# Editing a minibinder against the DMP19 C-terminal domain-containing protein

The target was the DNA mimic protein DMP19 C-terminal domain-containing protein from an Acidobacteriota bacterium.

Target sequence: MKRTDRFVGYSGETANELFSYPPKDQEVSLVQAFREGIQRKAARKGKRAVSHEEQTVLAVTALDQEVNNGGYDQFLRNSSRVFAPIVVESLLRVGCKRRARITERALEALRLPTLTVRKIDAVMRNESTERDQELERCDQMFYKARRSLAKQLYTFLLTNRTRINF

Starting binder sequence: MKIISARIEGRRFVVRLSNEKGEYNNYFKIKGDELKILPIAEKDIPKETLEEIKRKFKEELAKQ

Predicted complex (target, then binder):
């Protein structure tokens, strides 16, 4: 039975309970709740308890939060940088093709043949005007992308619901 | 939202913020004697906290 009441914030619901809320006009808050549920599971049971689909959601939501608040520069400096090696693929899996290409361009500014947290940290310790300008250009393209990331993420969650468990 | 710490690191003012969900760093680019604050960050950070961030930046800049 579908719920008719509005979602008021994550308070420990299971994934199935979150799916019982209608998504219309509350995709942002529901996606945030799924992120919180997955994060709590990861903290409780470790990273290996997190499915590939749940990791995809964590990567994309982390990118979105960090880029909106401090740009790709912040994404690459905060704990979110652990997602850098998978985030382009994660965006593609969610269906966010434009944001995936923008993010790939941003990661190419690091000039790293392979992405690891250690190598990202080493690069980001050095100042680079060229890198800063390229990341800022990528930020502007990211902000101009108009498709709802929350709606795309909710559709992904629903399509893969058998892999979302907490 | 509370400011836990704020410091100049190279070309950035690094502010550690705390809310009910935890702590994280915001990295503000330094442009001359001002901070570059993104429009979305300006909307997401409470006005009073943002003013305190700017005030702390001027304090830290004066120590240079």
């Amino acid at each position: 039975m579908k719920r008719t009441d509005r979602f008021v914030g994550y308070s420990g619901e299971t994934a199935n309970e979150l799916f019982s809320y209608p998504p219309k006009d509350q995709e942002v808050s529901l996606v945030q709740a799924f992120r919180e549920g997955i994060q709590r599971k990861a903290a409780r049971k470790g990273k290996r308890a997190v499915s590939h689909e749940e990791q995809t959601v964590l990567a994309v939501t982390a990118l979105d939060q960090e880029v909106n608040n401090g740009g790709y520069d912040q994404f690459l400096r905060n704990s979110s940088r652990v997602f850098a090696p998978i985030v382009v693929e994660s965006l593609l899996r969610v269906g966010c093709k434009r944001r995936a290409r923008i993010t790939e361009r941003a990661l190419e500014a690091l000039r790293l043949p392979t992405l690891t947290v250690r190598k990202i940290d080493a690069v980001m310790r050095n100042e680079s005007t060229e890198r800063d300008q390229e990341l800022e250009r990528c930020d502007q393209m990211f902000y101009k992308a108009r498709r709802s990331l929350a709606k795309q993420l909710y559709t992904f969650l629903l399509t893969n619901r058998t892999r979302i468990n907490f | 939202m509370k400011i836990i710490s704020a410091r100049i690191e190279g070309r950035r003012f690094v502010v550690r913020l705390s809310n009910e969900k935890g702590e994280y760093n915001n990295y503000f680019k330094i442009k001359g004697d001002e901070l570059k604050i993104l429009p979305i960050a300006e909307k997401d950070i409470p006005k009073e906290t943002l003013e305190e961030i700017k005030r702390k930046f001027k304090e830290e800049l004066a120590k240079q």

All structures and binding effects described here were predicted by computer, and none was measured in a laboratory.

## The binder's first loop and strand 3

Step 1 made the edit G10H in a binder loop, where the glycine only grazed target E127. In silico, the variant performed on a par with the starting design, which remained the reference (the best design so far). The histidine packed against E127, while binder R12 stopped packing on target R77, so one contact may have offset the other.

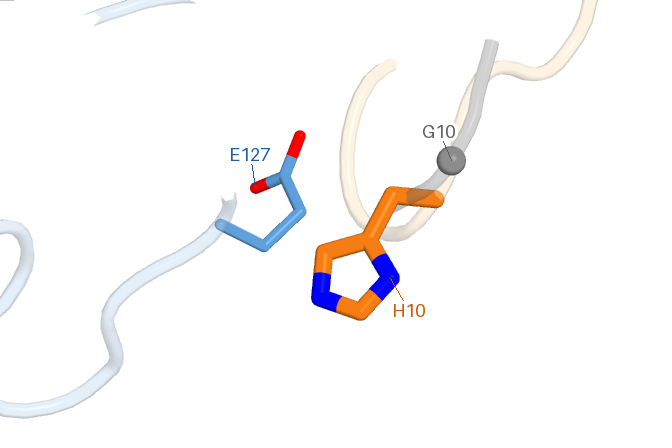
G10H beside target E127, with the old side chain in gray, the new one in orange and target residues in blue. Each close-up shows one of several predicted models, with close polar atoms joined by dashes; the discussion ignores those that don't recur across predictions.

Step 2 combined K29G in strand 3 with K36A in a loop. Binder K29 had only brushed target D132 and E136, whereas binder K36 formed a salt bridge with E136. The pair underperformed the reference in silico by a wide margin and was dropped. No reliable placement on the target emerged. Removing positive charge near acidic residues could have been responsible, as could a glycine loosening the strand.

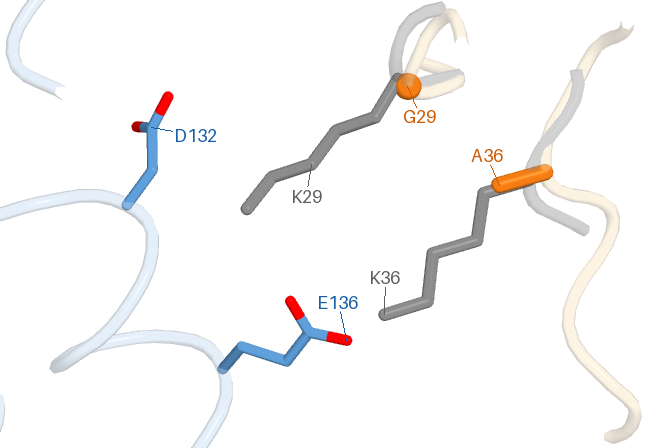
K29G and K36A near target D132 and E136, with the variant laid onto the earlier design's pose.

Step 3 tested N26V in strand 3. The asparagine had hydrogen-bonded to the backbone of target N69 and to target Q74. This variant underperformed severely in silico and was discarded. Its binding mode could not be predicted with confidence. Valine has no side-chain donor or acceptor, so the loss of those hydrogen bonds was the likely cause.

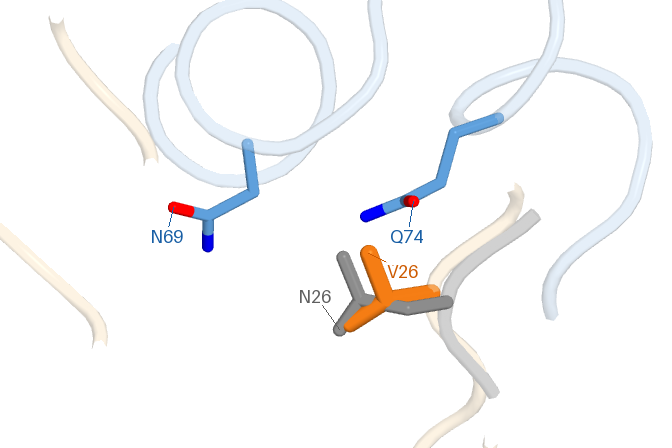
N26V with target N69 and Q74.

Step 4 paired N26Q with Y27L. Binder N26 had bonded to target N69 and Q74, while binder Y27 lay against Q74 and R77 and made a backbone hydrogen bond to Q74. The variant greatly outperformed the reference in silico and replaced it. Q26 hydrogen-bonded to both N69 and Q74, and L27 kept the tyrosine's contacts while adding packing on target D73.

Elsewhere, binder E9 gained a salt bridge with target R77, and binder N25 gained hydrogen bonds to the R77 backbone and to N78. Binder R12 lost its contacts with R77 and E127, and binder K21 its salt bridge with target E36. A longer amide beside a smaller hydrophobic residue may have seated the strand better, but neither edit could be credited alone.

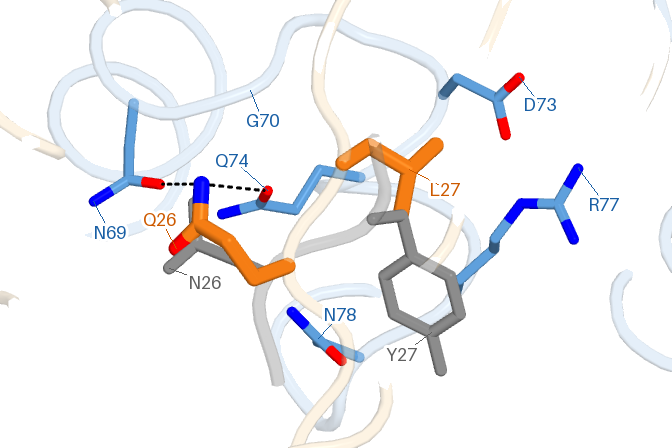
N26Q and Y27L among target N69, D73, Q74, R77 and N78.

Step 5 introduced L27V, replacing the leucine that packed on target D73, Q74 and R77. Valine outperformed leucine in silico, and this design became the reference. V27 retained the backbone hydrogen bond and the packing on D73 and Q74. Binder V14 now packed on R77 in its place, and binder R12 gained a hydrogen bond to the backbone of target D132. Valine's preference for strands, and the room it left for its neighbours, plausibly helped.

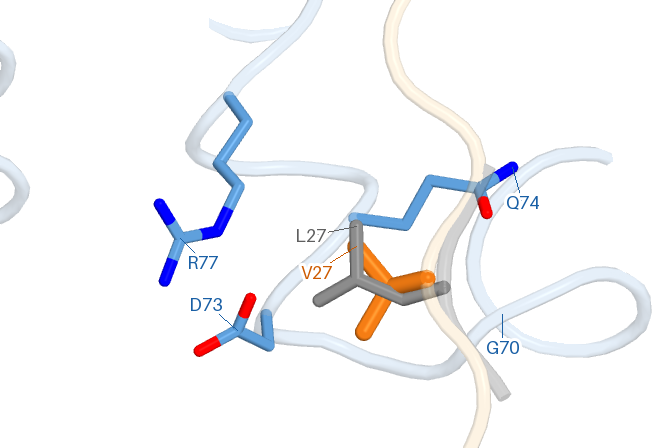
L27V beside target D73, Q74 and R77.

## Around target N69, R77 and the acidic residues

Step 6 joined Y24Q in strand 3 to L38F in the loop before helix 1. Binder Y24 had made slight contact with target N78, and binder L38 sat loosely against target V67 to G70 and Y143. Together the edits underperformed in silico, and neither was kept. Q24 hydrogen-bonded to N78, F38 packed on N69, G70 and Y143, and binder K31 formed a salt bridge with target E136. However, binder R11 and R12 lost their salt bridges with E136 and D132, respectively. The bulkier ring may have shifted the binder, though its effect was not isolated.

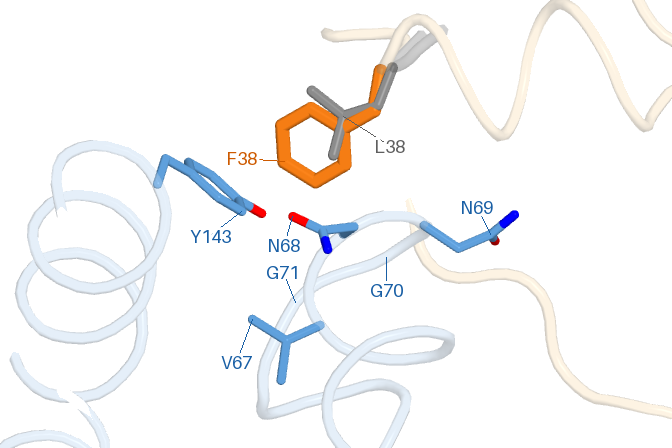
L38F with target V67 to G71 and Y143.

Step 7 made E9D in strand 1 and R12D in strand 2. Binder E9 had a salt bridge with target R77 and packed on E127. Binder R12 had packed on and formed salt bridges with target D73 and D132, also bonding to the D132 backbone. The variant underperformed the reference in silico and was set aside. D9 still paired with R77 but lay near the negative E127, and D12 faced both target aspartates. Repulsion at either site probably outweighed new bonds from binder Q26 to the target's N69 backbone and from binder K31 to E136.

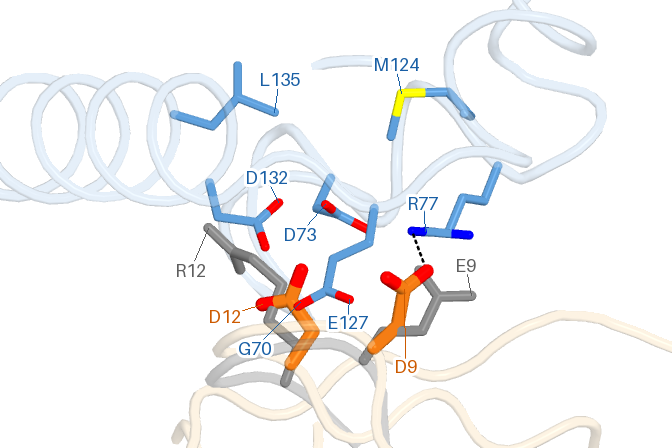
E9D and R12D near target D73, R77, E127 and D132.

Step 8 placed A41R in helix 1, where the alanine had scarcely reached target N69. In silico it underperformed heavily, so alanine stayed. The arginine packed on N69 and hydrogen-bonded to its backbone, but binder I40 came away from target N68 and N69, and binder K29 from E136. The long side chain seemed to gain its own contacts by pushing the rest of the binder off.

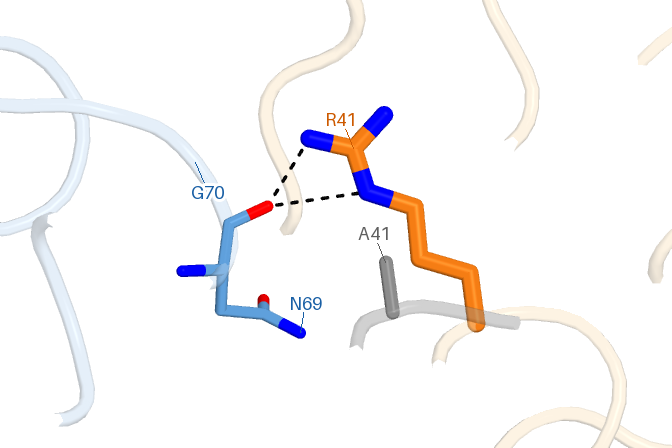
A41R beside target N69 and G70.

Step 9 combined I8N with E9D in strand 1. Binder I8 had been at the fringe of target E127, while binder E9 packed on E127 and paired with target R77. This combination underperformed in silico and was not carried forward. N8 stayed peripheral, and binder R11 gained packing on target D132. D9 again kept the R77 salt bridge but exchanged packing on E127 for a like-charge approach. Its presence in both this step and step 7 made E9D a suspect, although a polar residue at position 8 might also have unsettled the fold.

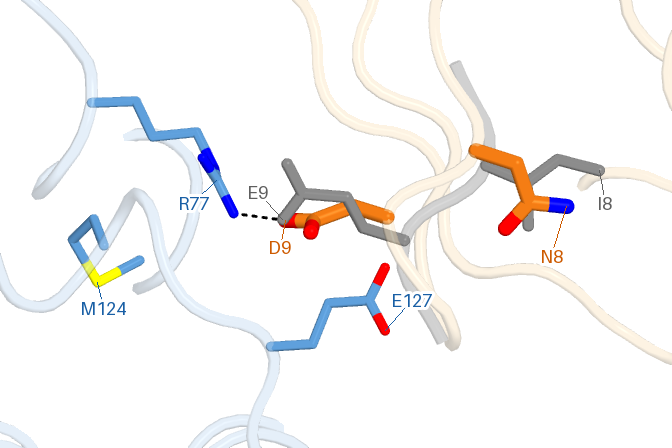
I8N and E9D with target R77, M124 and E127.

Step 10 tried R12H, removing the arginine that bridged target D73 and D132. The variant roughly matched the reference in silico, and R12 was retained. Histidine packed on both aspartates without salt bridges. Binder K31 paired with target E136, binder Q26 switched to bonding the backbone of target N69, and binder N25 and I40 each lost a contact. Position 12 apparently did not require a positive charge when packing was preserved.

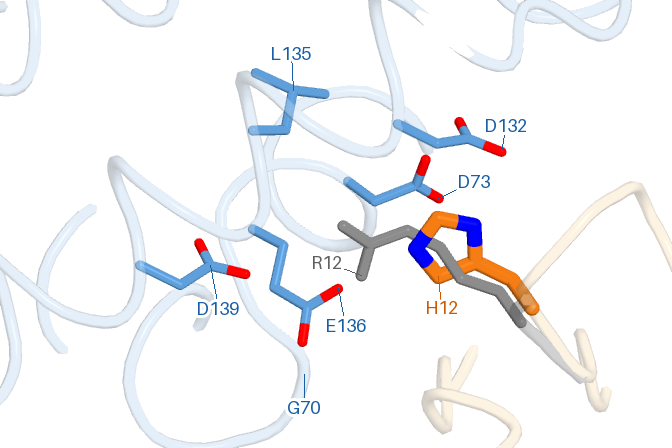
R12H near target D73, D132 and E136.

## The binder's sheet and helix 1

Step 11 made K29Y in strand 3, where the lysine packed on target E136. It neither outperformed nor underperformed in silico, leaving the reference as it was. The tyrosine packed on E136 and D139 and hydrogen-bonded to D139. These extra contacts brought no evident gain, perhaps because an acidic side chain can bond just as well to water.

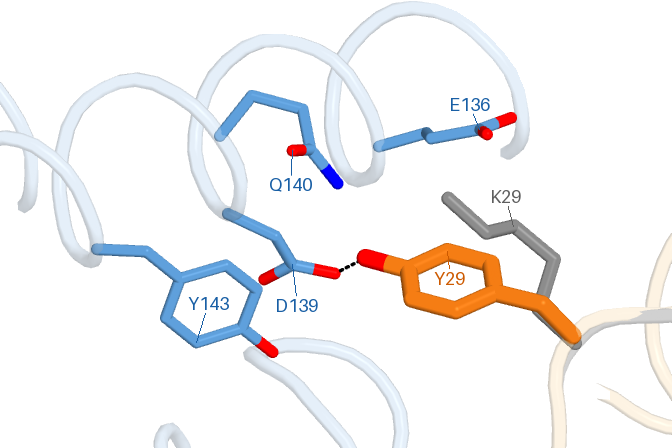
K29Y beside target E136, D139, Q140 and Y143.

Step 12 paired Q26R with D44E in helix 1. Binder Q26 had hydrogen-bonded to target N69 and Q74, and binder D44 to N69. The variant underperformed drastically in silico and was dropped. The prediction gave no trustworthy arrangement of the complex. Both edits lengthened a partner of N69, and arginine, unlike an amide, cannot accept a hydrogen bond with its side chain, so either could have disrupted this polar site.

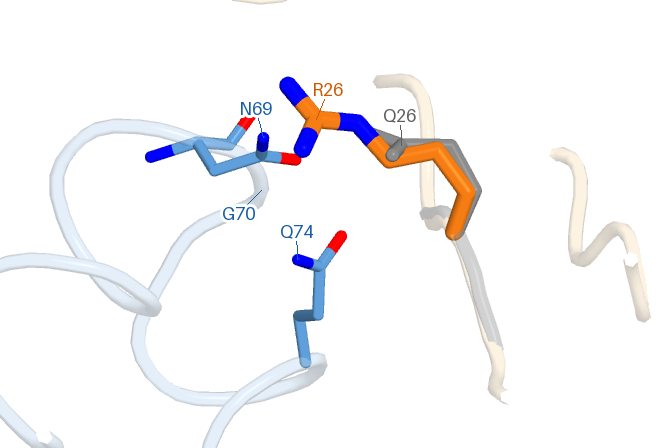
Q26R near target N69, G70 and Q74, with the variant laid onto the earlier design's pose.

Step 13 tested V14M in strand 2, at a valine that rested on target R77. Performance in silico was essentially unchanged, and the edit was not adopted. Methionine also packed on R77, and binder A41 gained packing on target N69. Either hydrophobic side chain seemed adequate against the arginine.

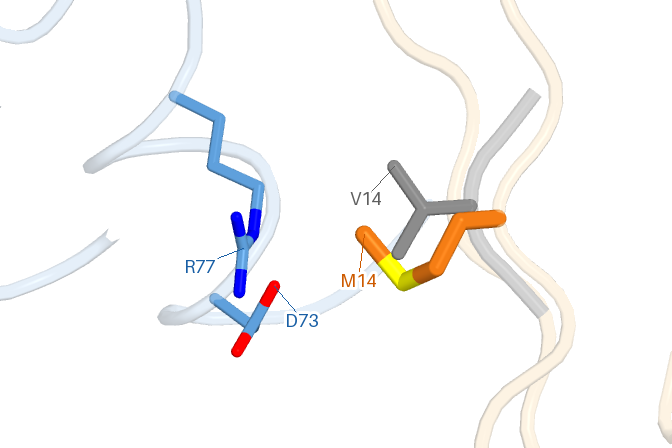
V14M with target D73 and R77.

Step 14 introduced I40G near the start of helix 1, removing a side chain that packed on target N68 and N69. The glycine variant outperformed the reference in silico and took its place. G40 made a backbone-to-backbone hydrogen bond with N68, and binder L38 now packed on N68 too. Binder K21 regained its salt bridge with target E36, binder Q26 moved its N69 bond to the backbone, and binder V27 lost its packing on target D73. Removing the bulk probably let the two main chains come close enough to bond.

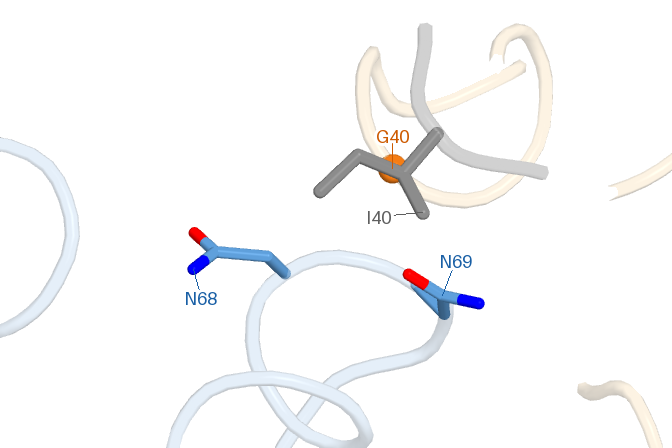
I40G beside target N68 and N69.

Step 15 combined K21R in a loop with Q26L. Binder K21 had formed a salt bridge with target E36, and binder Q26 had bonded to the target's N69 backbone and Q74. In silico, the pair underperformed by a large margin and was discarded. R21 hardly reached target E36 and Q39, and L26 only skimmed N69 and Q74. Binder L38 also left target N68, although binder Y24 gained packing on N78 and binder K29 a salt bridge with E136. The result echoed N26V, pointing to the missing amide without excluding a cost from K21R.

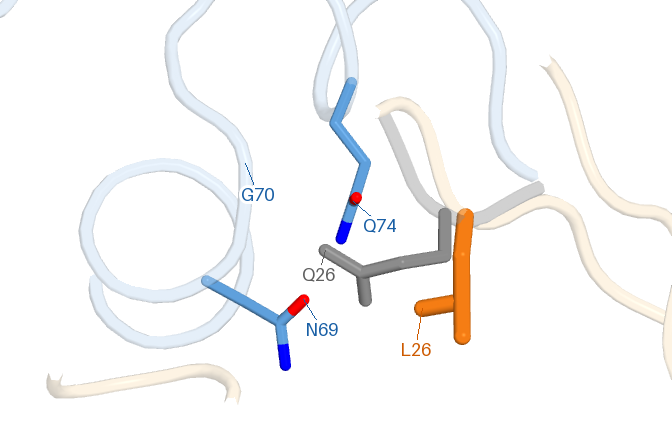
Q26L with target N69, G70 and Q74.

## Binder loops and the strands near target R77

Step 16 made L35I at a loop position with no persistent target contact. The variant ran level with the reference in silico, so leucine stayed. Isoleucine likewise remained away from the target, and although binder K29 gained a salt bridge with target E136, this conservative exchange seemed to matter little.

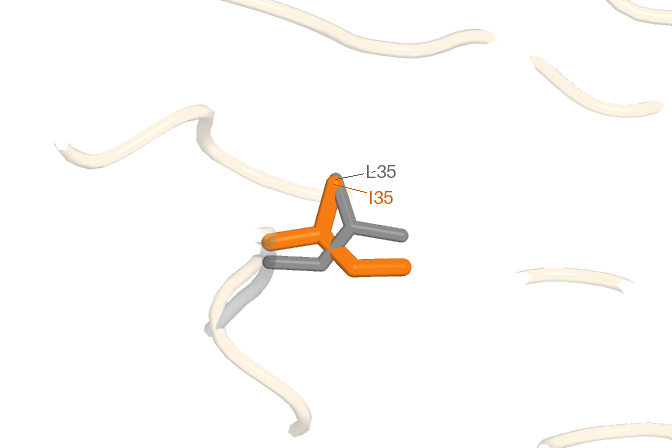
L35I, with no target residue close enough to be drawn.

Step 17 joined R11N in the first loop to P39G in helix 1. Binder R11 had salt bridges with target D132 and E136, and binder P39 lightly touched target N68. The two edits left performance in silico about the same and were not kept. N11 and G39 made only marginal contact with those residues, while binder V27 recovered its packing on target D73. The R11 salt bridges therefore looked dispensable, at least in this combination.

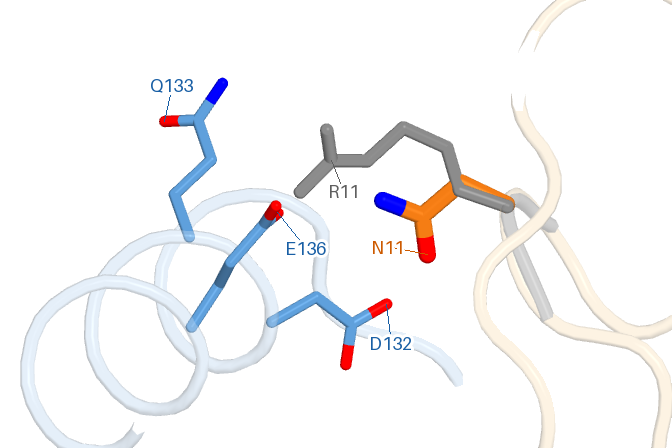
R11N near target D132, Q133 and E136.

Step 18 tested V27G, at the valine that packed on target Q74 and bonded to it through the backbone. Glycine underperformed valine in silico, and the reference stood. The backbone bond survived, but the packing disappeared, and binder E9 and G10 lost their packing and backbone bond, respectively, with target E127. A new salt bridge from binder K29 to target E136 and relief of a like-charge approach between binder R7 and target R77 did not compensate. Position 27 seemed to need a small side chain to cover Q74 and steady the strand.

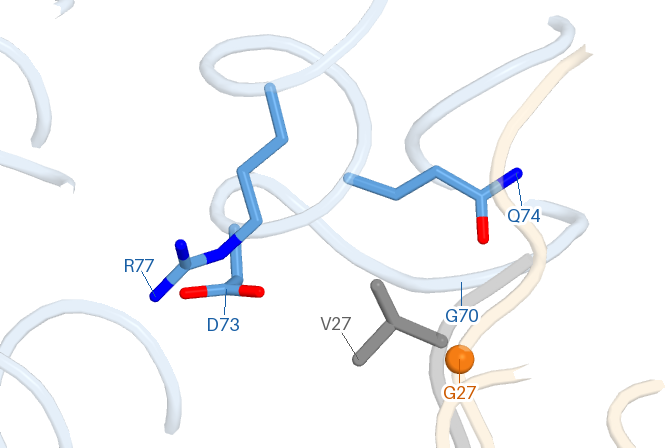
V27G beside target D73, Q74 and R77.

Step 19 paired E9T with Q26I. Binder E9 had a salt bridge with target R77 and packed on E127 despite their like charges, while binder Q26 bonded to the target's N69 backbone and Q74. The variant strongly underperformed in silico and was not kept. T9 only grazed R77 and E127, and I26 only grazed Q74. Binder K21 lost its salt bridge with target E36, though binder V27 gained packing on D73. Another hydrophobic residue at position 26 was a likely cause, possibly compounded by the lost R77 salt bridge.

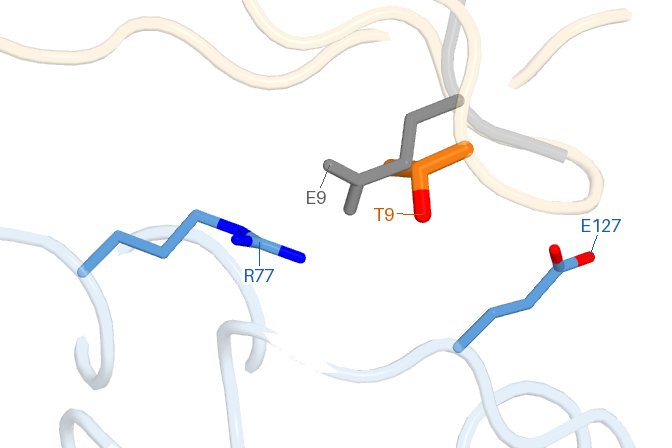
E9T with target R77 and E127.

## The interface as a whole

The best design was the reference from step 14, carrying N26Q, Y27V (by way of leucine) and I40G. It far outperformed the starting design in silico, and its interface was predicted with confidence.

Final binder sequence: MKIISARIEGRRFVVRLSNEKGEYNQVFKIKGDELKILPGAEKDIPKETLEEIKRKFKEELAKQ

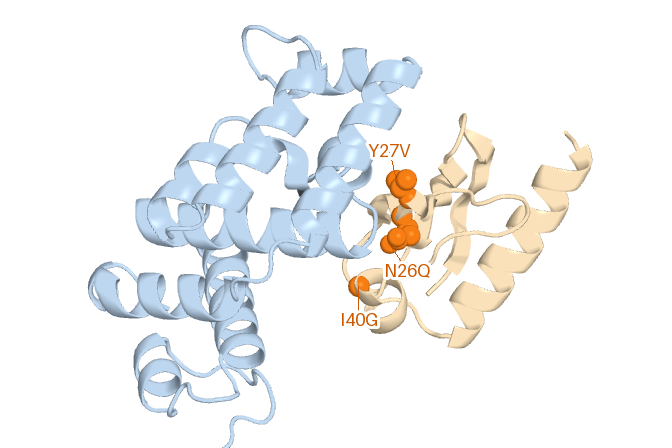
The final complex, with the target in pale blue, the binder in pale orange and the side chains that differ from the start as orange spheres.

The predictions favored a binder whose strand 3 lay along target N69, Q74, R77 and N78, with hydrogen bonds from binder positions 25 to 27. Position 26 was the most demanding and wanted an amide, glutamine in the best design. Every variant with valine, leucine, isoleucine or arginine there underperformed badly in silico, though only valine was tested alone. Position 27 favored a compact hydrophobic side chain, with valine ahead of both leucine and glycine.

At target N68 and N69, the predictions favored a close approach by small residues: glycine at binder position 40 for a backbone hydrogen bond, and alanine rather than arginine at 41. Binder L38 packed against this region and target Y143, and binder D44 bonded to N69. Variants that enlarged either one fared worse, although each carried a second edit.

Around this core, the modelled interface suited glutamate at binder position 9 and a hydrophobic residue at 14, both against target R77. Binder positions 11, 12 and 29 faced the target's acidic D73, D132 and E136, and tolerated uncharged replacements in several variants. The predictions argued for avoiding a negative charge facing that patch, bulk near the start of helix 1 and, above all, loss of the amide that linked target N69 and Q74.